The target is an antibiotic biosynthesis monooxygenase from Actinomycetes.

Target sequence: MSSIQRPVVRMWHGSVPVDQAEPFHRHLLANAIAEMRSIEGFLDATVLHRPEGDRVRITLLTTWAGSEAVRRYAGNDTDAARDYPGDDHFGLVPDPHVTHFELAYRLTEQTFPATSK

Starting minibinder sequence: SLEEMFKGYSEREALLIMRYIIVALIAKEKGLSEDEQIDLSFDLFKMSDDELIELFIEEMRKNQ

Co-folded model of the target and the binder:
Amino acid sequence: MSSIQRPVVRMWHGSVPVDQAEPFHRHLLANAIAEMRSIEGFLDATVLHRPEGDRVRITLLTTWAGSEAVRRYAGNDTDAARDYPGDDHFGLVPDPHVTHFELAYRLTEQTFPATSK
Amino acid sequence: SLEEMFKGYSEREALLIMRYIIVALIAKEKGLSEDEQIDLSFDLFKMSDDELIELFIEEMRKNQ
Repeated sequence: MSSIQRPVVRMWHGSVPVDQAEPFHRHLLANAIAEMRSIEGFLDATVLHRPEGDRVRITLLTTWAGSEAVRRYAGNDTDAARDYPGDDHFGLVPDPHVTHFELAYRLTEQTFPATSK
Repeated sequence: SLEEMFKGYSEREALLIMRYIIVALIAKEKGLSEDEQIDLSFDLFKMSDDELIELFIEEMRKNQ
């Protein structure tokens, strides 16, 4: 009861061609993130883009209530990245492995403004 | 049949593919914006498996 696990952050990387960054971003929202939102213990997602020459590196950070929540999403091999139908339409080069972190501290002062509708 | 269509896929994989196809078909039918497609996809993940399968069959029938 008093032994509540700290939240877990799951970090995934991939890259797409520059002209596919926005379409892939929407694909990510509609598929992976839409599924995660339906899973008990999912807390939030942050998508980061970093231009790297003719590609964009995409980092997906997701926060989960604990290890059990991560397993509900990722299954038994939690360090393996998940894939989705249509991923390869965008020239995605995914990292096949993800990393996990214990969330030690988070401060949010203001709501993050929406960047699209 | 659905069994033949998804032979070799796990149940989880088959359901993911069904959702993907449903969003594509309804988006084309109704001219959905990208934001509307994201909302639809989230709604599909909230459906029971049986409801999703029924919707998939109906959408495939419409688009034959």

Every structure and binding outcome described here was predicted by computation, and none was measured.

## Trial 1: L16S

L16S, in the binder's second helix, was likely a setback for predicted binding. Leu16 had rested against Tyr84 and Pro85 in a target loop, whereas serine reached only the proline. A small, polar side chain presumably could not cover the two rings as leucine did. The starting design remained the current lead.

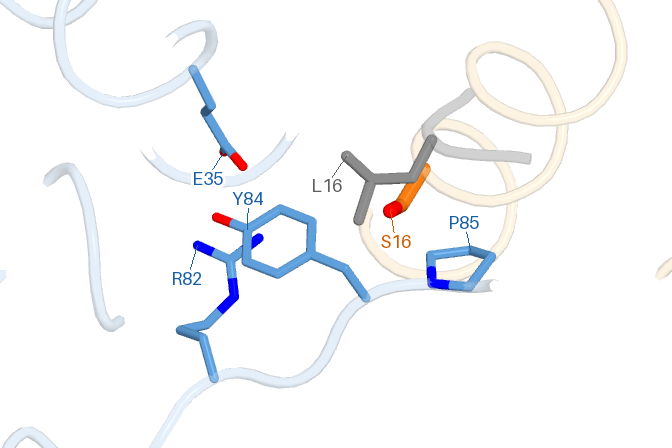
L16S near target Glu35, Arg82, Tyr84 and Pro85, with the old side chain in gray, the new one in orange and target residues in blue. Here and below, any dashes link polar atoms that lie close in one sampled model; the text follows the consensus of the predictions, so the two can differ.

## Trial 2: D39E and F42V

With D39E and F42V together in the third helix, predicted affinity probably rose above that of the current lead. Asp39 had made no lasting contact, but the longer glutamate formed a salt bridge with target Arg37. Val42 kept the phenylalanine's contact with Arg37 and also met target Ala34.

Elsewhere, binder Arg12 gained a salt bridge and a backbone hydrogen bond with target Asp83, and binder Lys46 settled against target Ser38. Binder Tyr20 lost contact with the target's Pro85 and Gly86. This trial could not divide the credit between the substitutions, and both were carried forward.

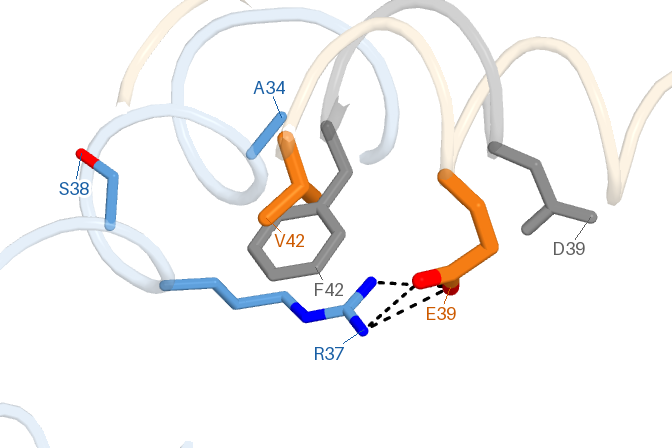
D39E and F42V beside target Ala34, Arg37 and Ser38.

## Trial 3: E13T

In this model, E13T in the second helix appeared to leave the binder better at binding the target. Glutamate and threonine each only grazed target Pro85, so the contacts did not explain the gain. Thr13 was kept in the current lead.

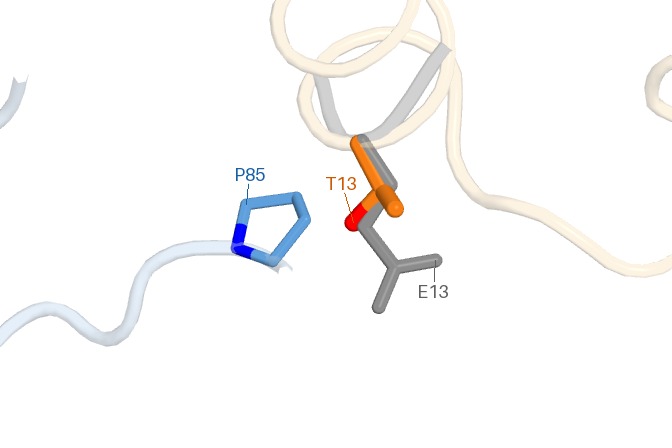
E13T near target Pro85.

## Trial 4: E39D

E39D, which restored the original residue, was likely a large setback for predicted binding. The salt bridge to target Arg37 disappeared, and although binder Ser41 gained contact with target Ala30, the design did not recover the loss. Aspartate carries the same charge as glutamate but is one methylene shorter, so reach seemed to be what mattered. This reversal showed the value of Glu39 separately from Val42, and the glutamate stayed.

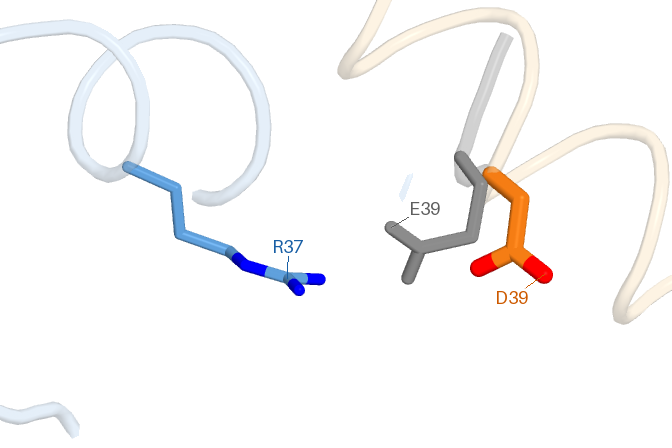
E39D opposite target Arg37.

## Trial 5: R12Q

The R12Q variant's predicted affinity probably sank far below that of the current lead. Arg12, in the second helix, had lain against target Arg82 while making a salt bridge to target Asp83 and a hydrogen bond to its backbone. Glutamine merely brushed Arg82 and lost both links to Asp83. Those links apparently outweighed any repulsion between the neighboring arginines, and Arg12 was retained.

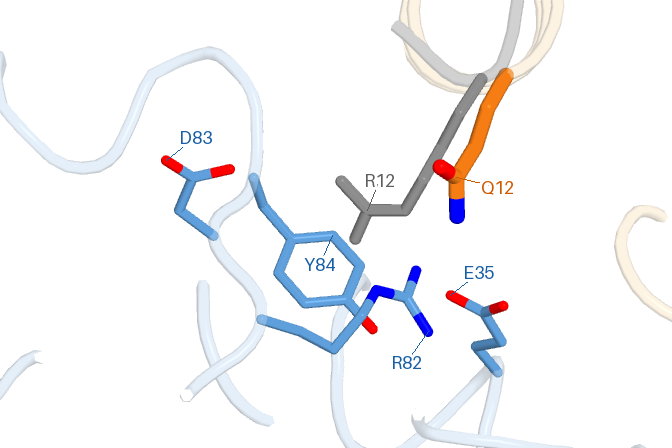
R12Q among target Glu35, Arg82, Asp83 and Tyr84.

## Trial 6: L16T

In this model, L16T appeared to make the binder much worse at binding the target. Like serine, threonine touched target Pro85 but no longer Tyr84. Binder Arg12 also came away from target Arg82, and binder Ile17 from Pro85. Target Asn31 gained a hydrogen bond from binder Tyr20 and contact with binder Phe45, without rescuing the design. The pattern suggested that Leu16 helped seat the second helix against the loop, and the substitution was dropped.

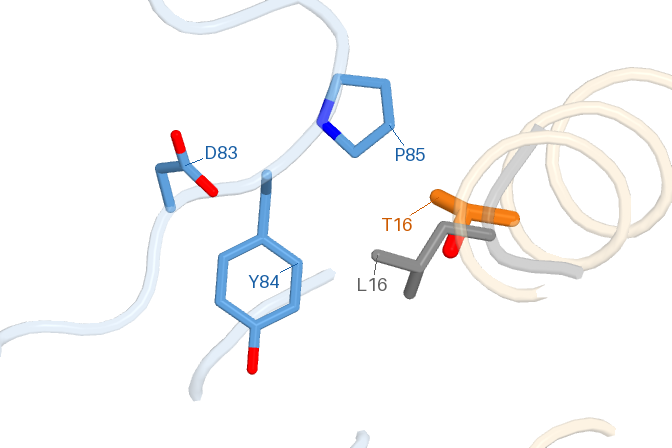
L16T beside target Asp83, Tyr84 and Pro85.

## Trial 7: E34Q

E34Q, in the third helix, was likely a wash for predicted binding. Glu34 had both lain against target Arg26 and formed a salt bridge with it, while the similarly sized but neutral glutamine kept only the packing. The charge pair therefore seemed to add little, perhaps because water competes well for such groups. The current lead kept Glu34.

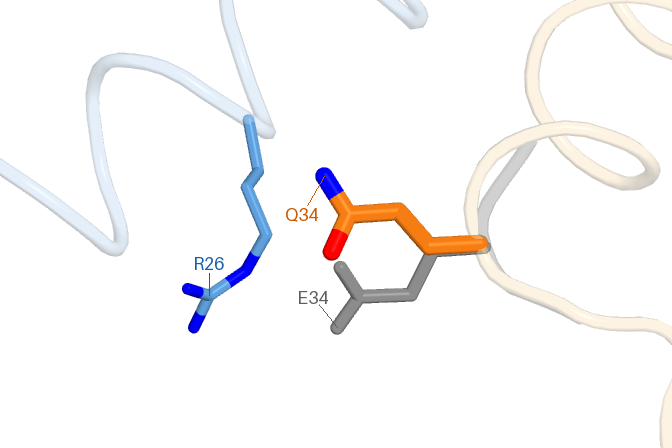
E34Q next to target Arg26.

## Trial 8: R12E and I17K

Combining R12E and I17K probably lowered predicted affinity below that of the current lead. Glu12 turned the like-charge pairing with target Arg82 into a salt bridge, but gave up the arginine's interactions with target Asp83. Lys17 stayed against target Pro85, as isoleucine had, and binder Tyr20 regained contact with target Gly86. Losing Asp83 was a plausible cause, in keeping with R12Q, but the new lysine could also have contributed. Neither substitution was kept.

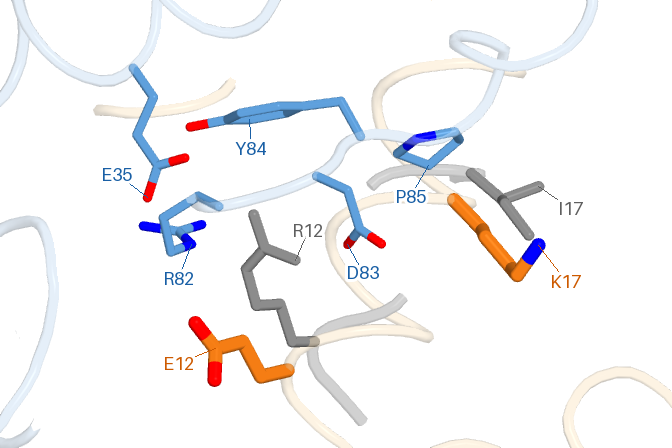
R12E and I17K near target Arg82, Asp83, Tyr84 and Pro85.

## Trial 9: Y20Q

In this model, Y20Q appeared to improve the binder's hold on the target. Tyr20, in the second helix, had no persistent target contact in the current lead. Glutamine nestled against target Pro85 and hydrogen bonded to both its backbone and target Asn31, while binder Ser41 gained contact with target Ala30. A flexible amide can donate and accept hydrogen bonds, which plausibly let it link the target's helix and loop where the rigid ring had not. Gln20 was carried forward.

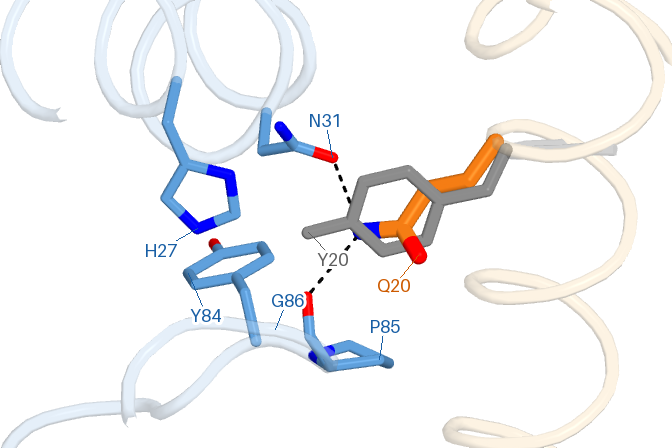
Y20Q among target His27, Asn31, Tyr84, Pro85 and Gly86.

## Trial 10: V42P

V42P was likely a step back in predicted binding. Proline met the same target residues as valine, Ala34 and Arg37, so the contacts offered no explanation. Proline lacks the backbone NH needed for helical hydrogen bonding, and it may have strained the binder's third helix. Val42 stayed.

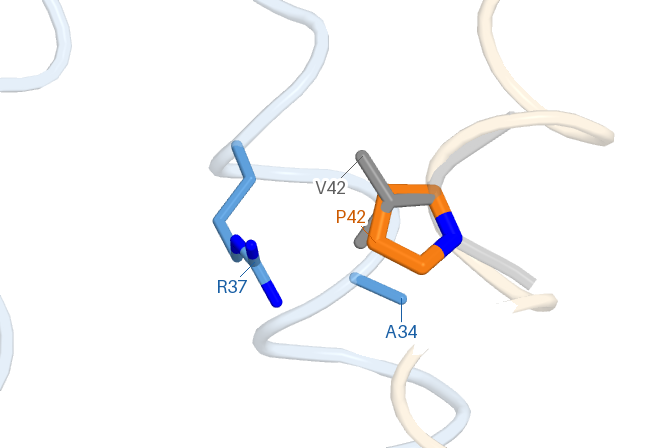
V42P against target Ala34 and Arg37.

## Trial 11: F45Y

The F45Y variant's predicted affinity probably fell below that of the current lead. Phe45, in the third helix, had lain across target Ala34 and Glu35, and tyrosine did the same. The unchanged contacts left the cause open, though the added hydroxyl may have been costly to accommodate without a hydrogen bond to the target. Phe45 was retained.

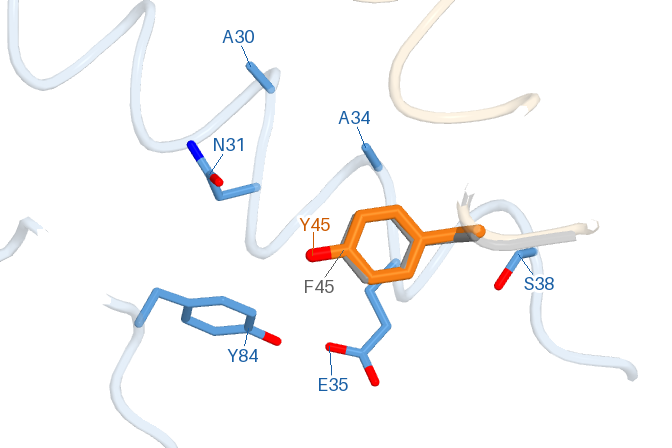
F45Y near target Asn31, Ala34, Glu35 and Tyr84.

## Trial 12: L16F

In this model, L16F appeared to leave the binder far worse at binding the target. Despite its size, phenylalanine lost target Tyr84 and touched only Pro85. Binder Arg12 and Ile17 lost their packing with target Arg82 and Pro85, respectively, and binder Gln20 lost its hydrogen bond to the Pro85 backbone. Binder Phe45 did gain contact with target Asn31.

Serine, threonine and phenylalanine had all given up Tyr84, which suggested that the site needed leucine's particular shape and that hydrophobic bulk was not enough. Leu16 stayed.

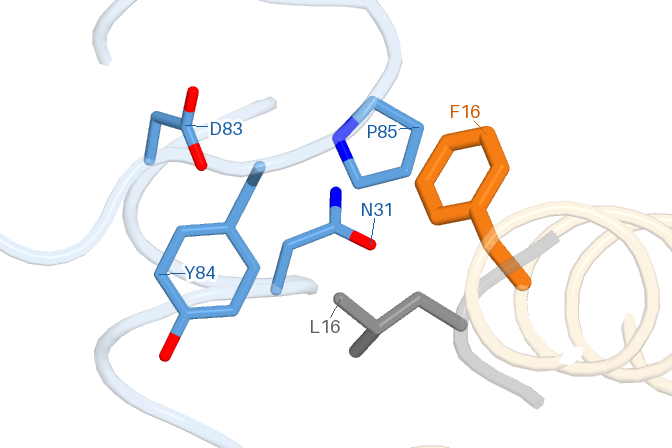
L16F beside target Asn31, Asp83, Tyr84 and Pro85.

## Trial 13: V42F and F45L

V42F together with F45L was likely a major setback for predicted binding. Phe42 kept valine's contacts with target Ala34 and Arg37 and extended to Ser38, while Leu45 still met target Ala34 and Glu35. The losses lay elsewhere: the salt bridge from binder Arg12 to target Asp83, the hydrogen bond from binder Ser41 to the backbone of target Ala30, and the contact of binder Lys46 with target Ser38. Moving the bulk along the helix may have shifted how the binder sat, but neither substitution could be blamed alone. Both were discarded.

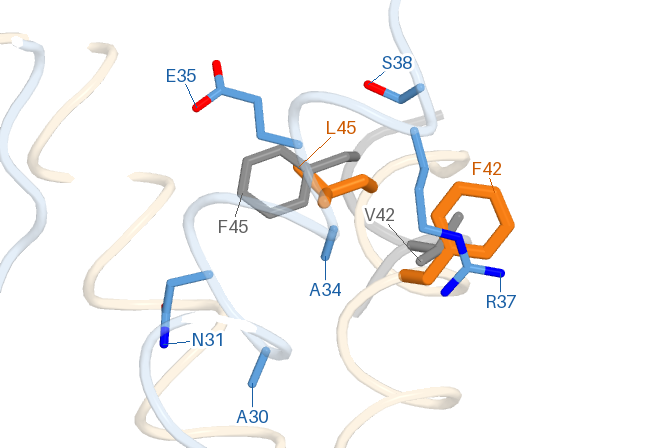
V42F and F45L near target Ala30, Ala34, Glu35, Arg37 and Ser38.

## Trial 14: I17V

The I17V variant's predicted affinity probably stayed level with that of the current lead. Valine preserved the contact with target Pro85, so isoleucine's extra carbon seemed to contribute little at this spot on the second helix. With nothing gained, Ile17 remained.

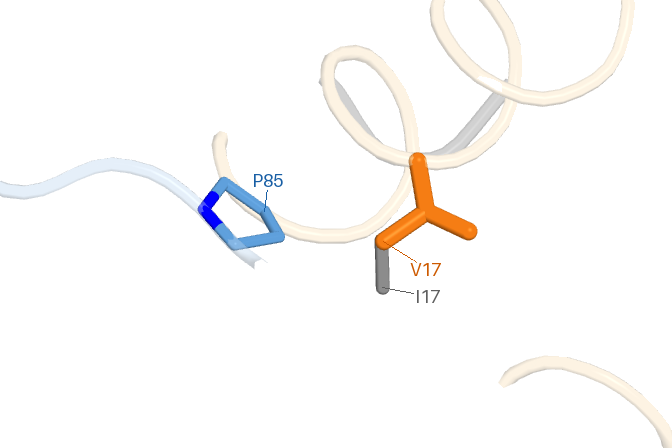
I17V next to target Pro85.

## Trial 15: Q20F

In this model, Q20F appeared to weaken binding to the target greatly. Phenylalanine could not make glutamine's hydrogen bonds to target Asn31 and the Pro85 backbone, and it held no lasting contact of its own. Together with the earlier tyrosine, this suggested that an aromatic ring suited the position less well than a slender polar side chain. Gln20 was kept.

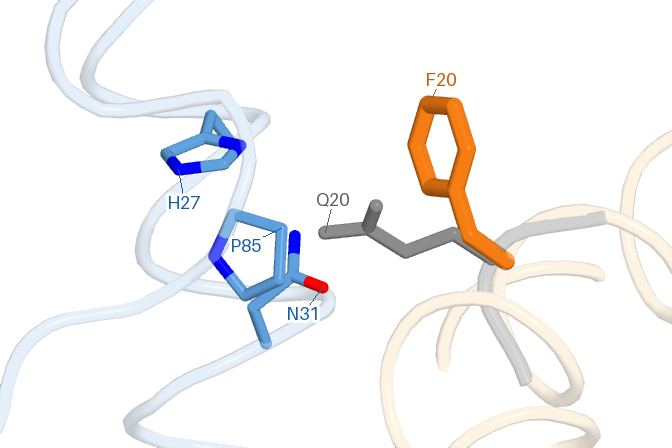
Q20F near target His27, Asn31 and Pro85.

## Trial 16: F45N

F45N was likely a severe setback for predicted binding. Asparagine still touched target Ala34 and Glu35, so a change of partners did not account for the drop. A small amide presumably buried less nonpolar surface than the phenyl ring. Both asparagine and tyrosine had brought a polar group here without gaining a hydrogen bond to the target, and Phe45 stayed.

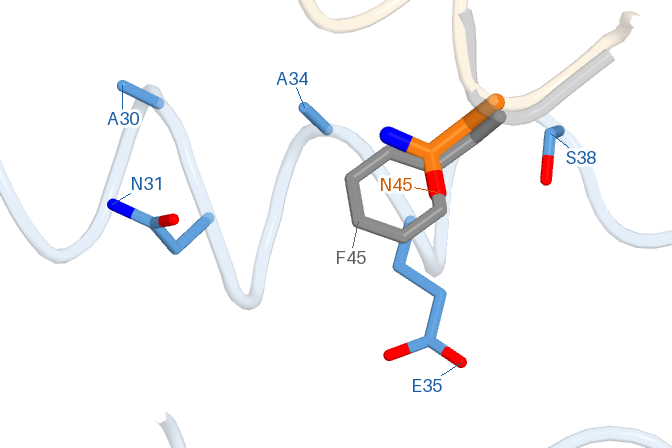
F45N near target Ala30, Asn31, Ala34, Glu35 and Ser38.

## The final design

The best design overall was the one from trial 9, carrying E13T, Y20Q, D39E and F42V. It was predicted to bind far better than the starting design, and its interface was modelled with confidence.

Final minibinder sequence: SLEEMFKGYSERTALLIMRQIIVALIAKEKGLSEDEQIELSVDLFKMSDDELIELFIEEMRKNQ

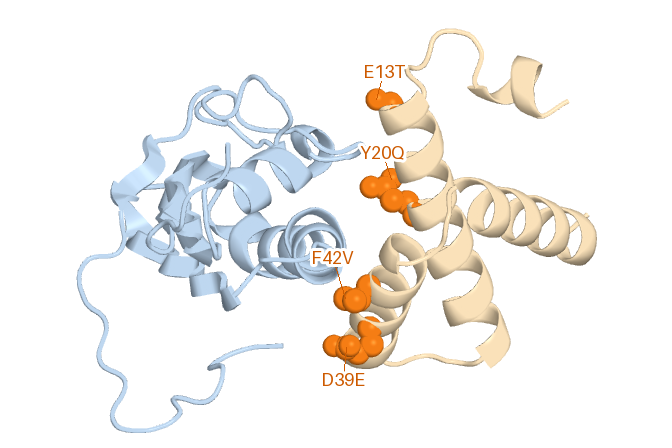
The final complex, with the target in pale blue, the binder in pale orange and the side chains that differ from the start as orange spheres.

## What the target wanted

Against the target loop from Arg82 to Pro85, the predictions favored three residues on the binder's second helix: Arg12 to engage Asp83, Leu16 to fit against Tyr84 and Pro85, and Gln20 to link Asn31 with the Pro85 backbone. They also preferred threonine to glutamate at binder position 13, for unclear reasons, and accepted either isoleucine or valine at 17.

Against the target's helical face, they favored Glu39 for its reach to Arg37 and the nonpolar ring of Phe45 over Ala34 and Glu35. Valine served at binder position 42, though it was never compared with phenylalanine in isolation, and the charge of binder Glu34 seemed dispensable. Other contacts in the final model went untested: binder Asp35 with target Lys117, Ile38 with Leu29 and Ala30, Ser41 with Ala30, and Lys46 with Ser38.

The predictions argued against removing the binder's positive charge at 12, placing small polar or bulky aromatic residues at 16, using aromatics at 20, shortening the acid at 39, introducing proline at 42 and adding polar groups at 45.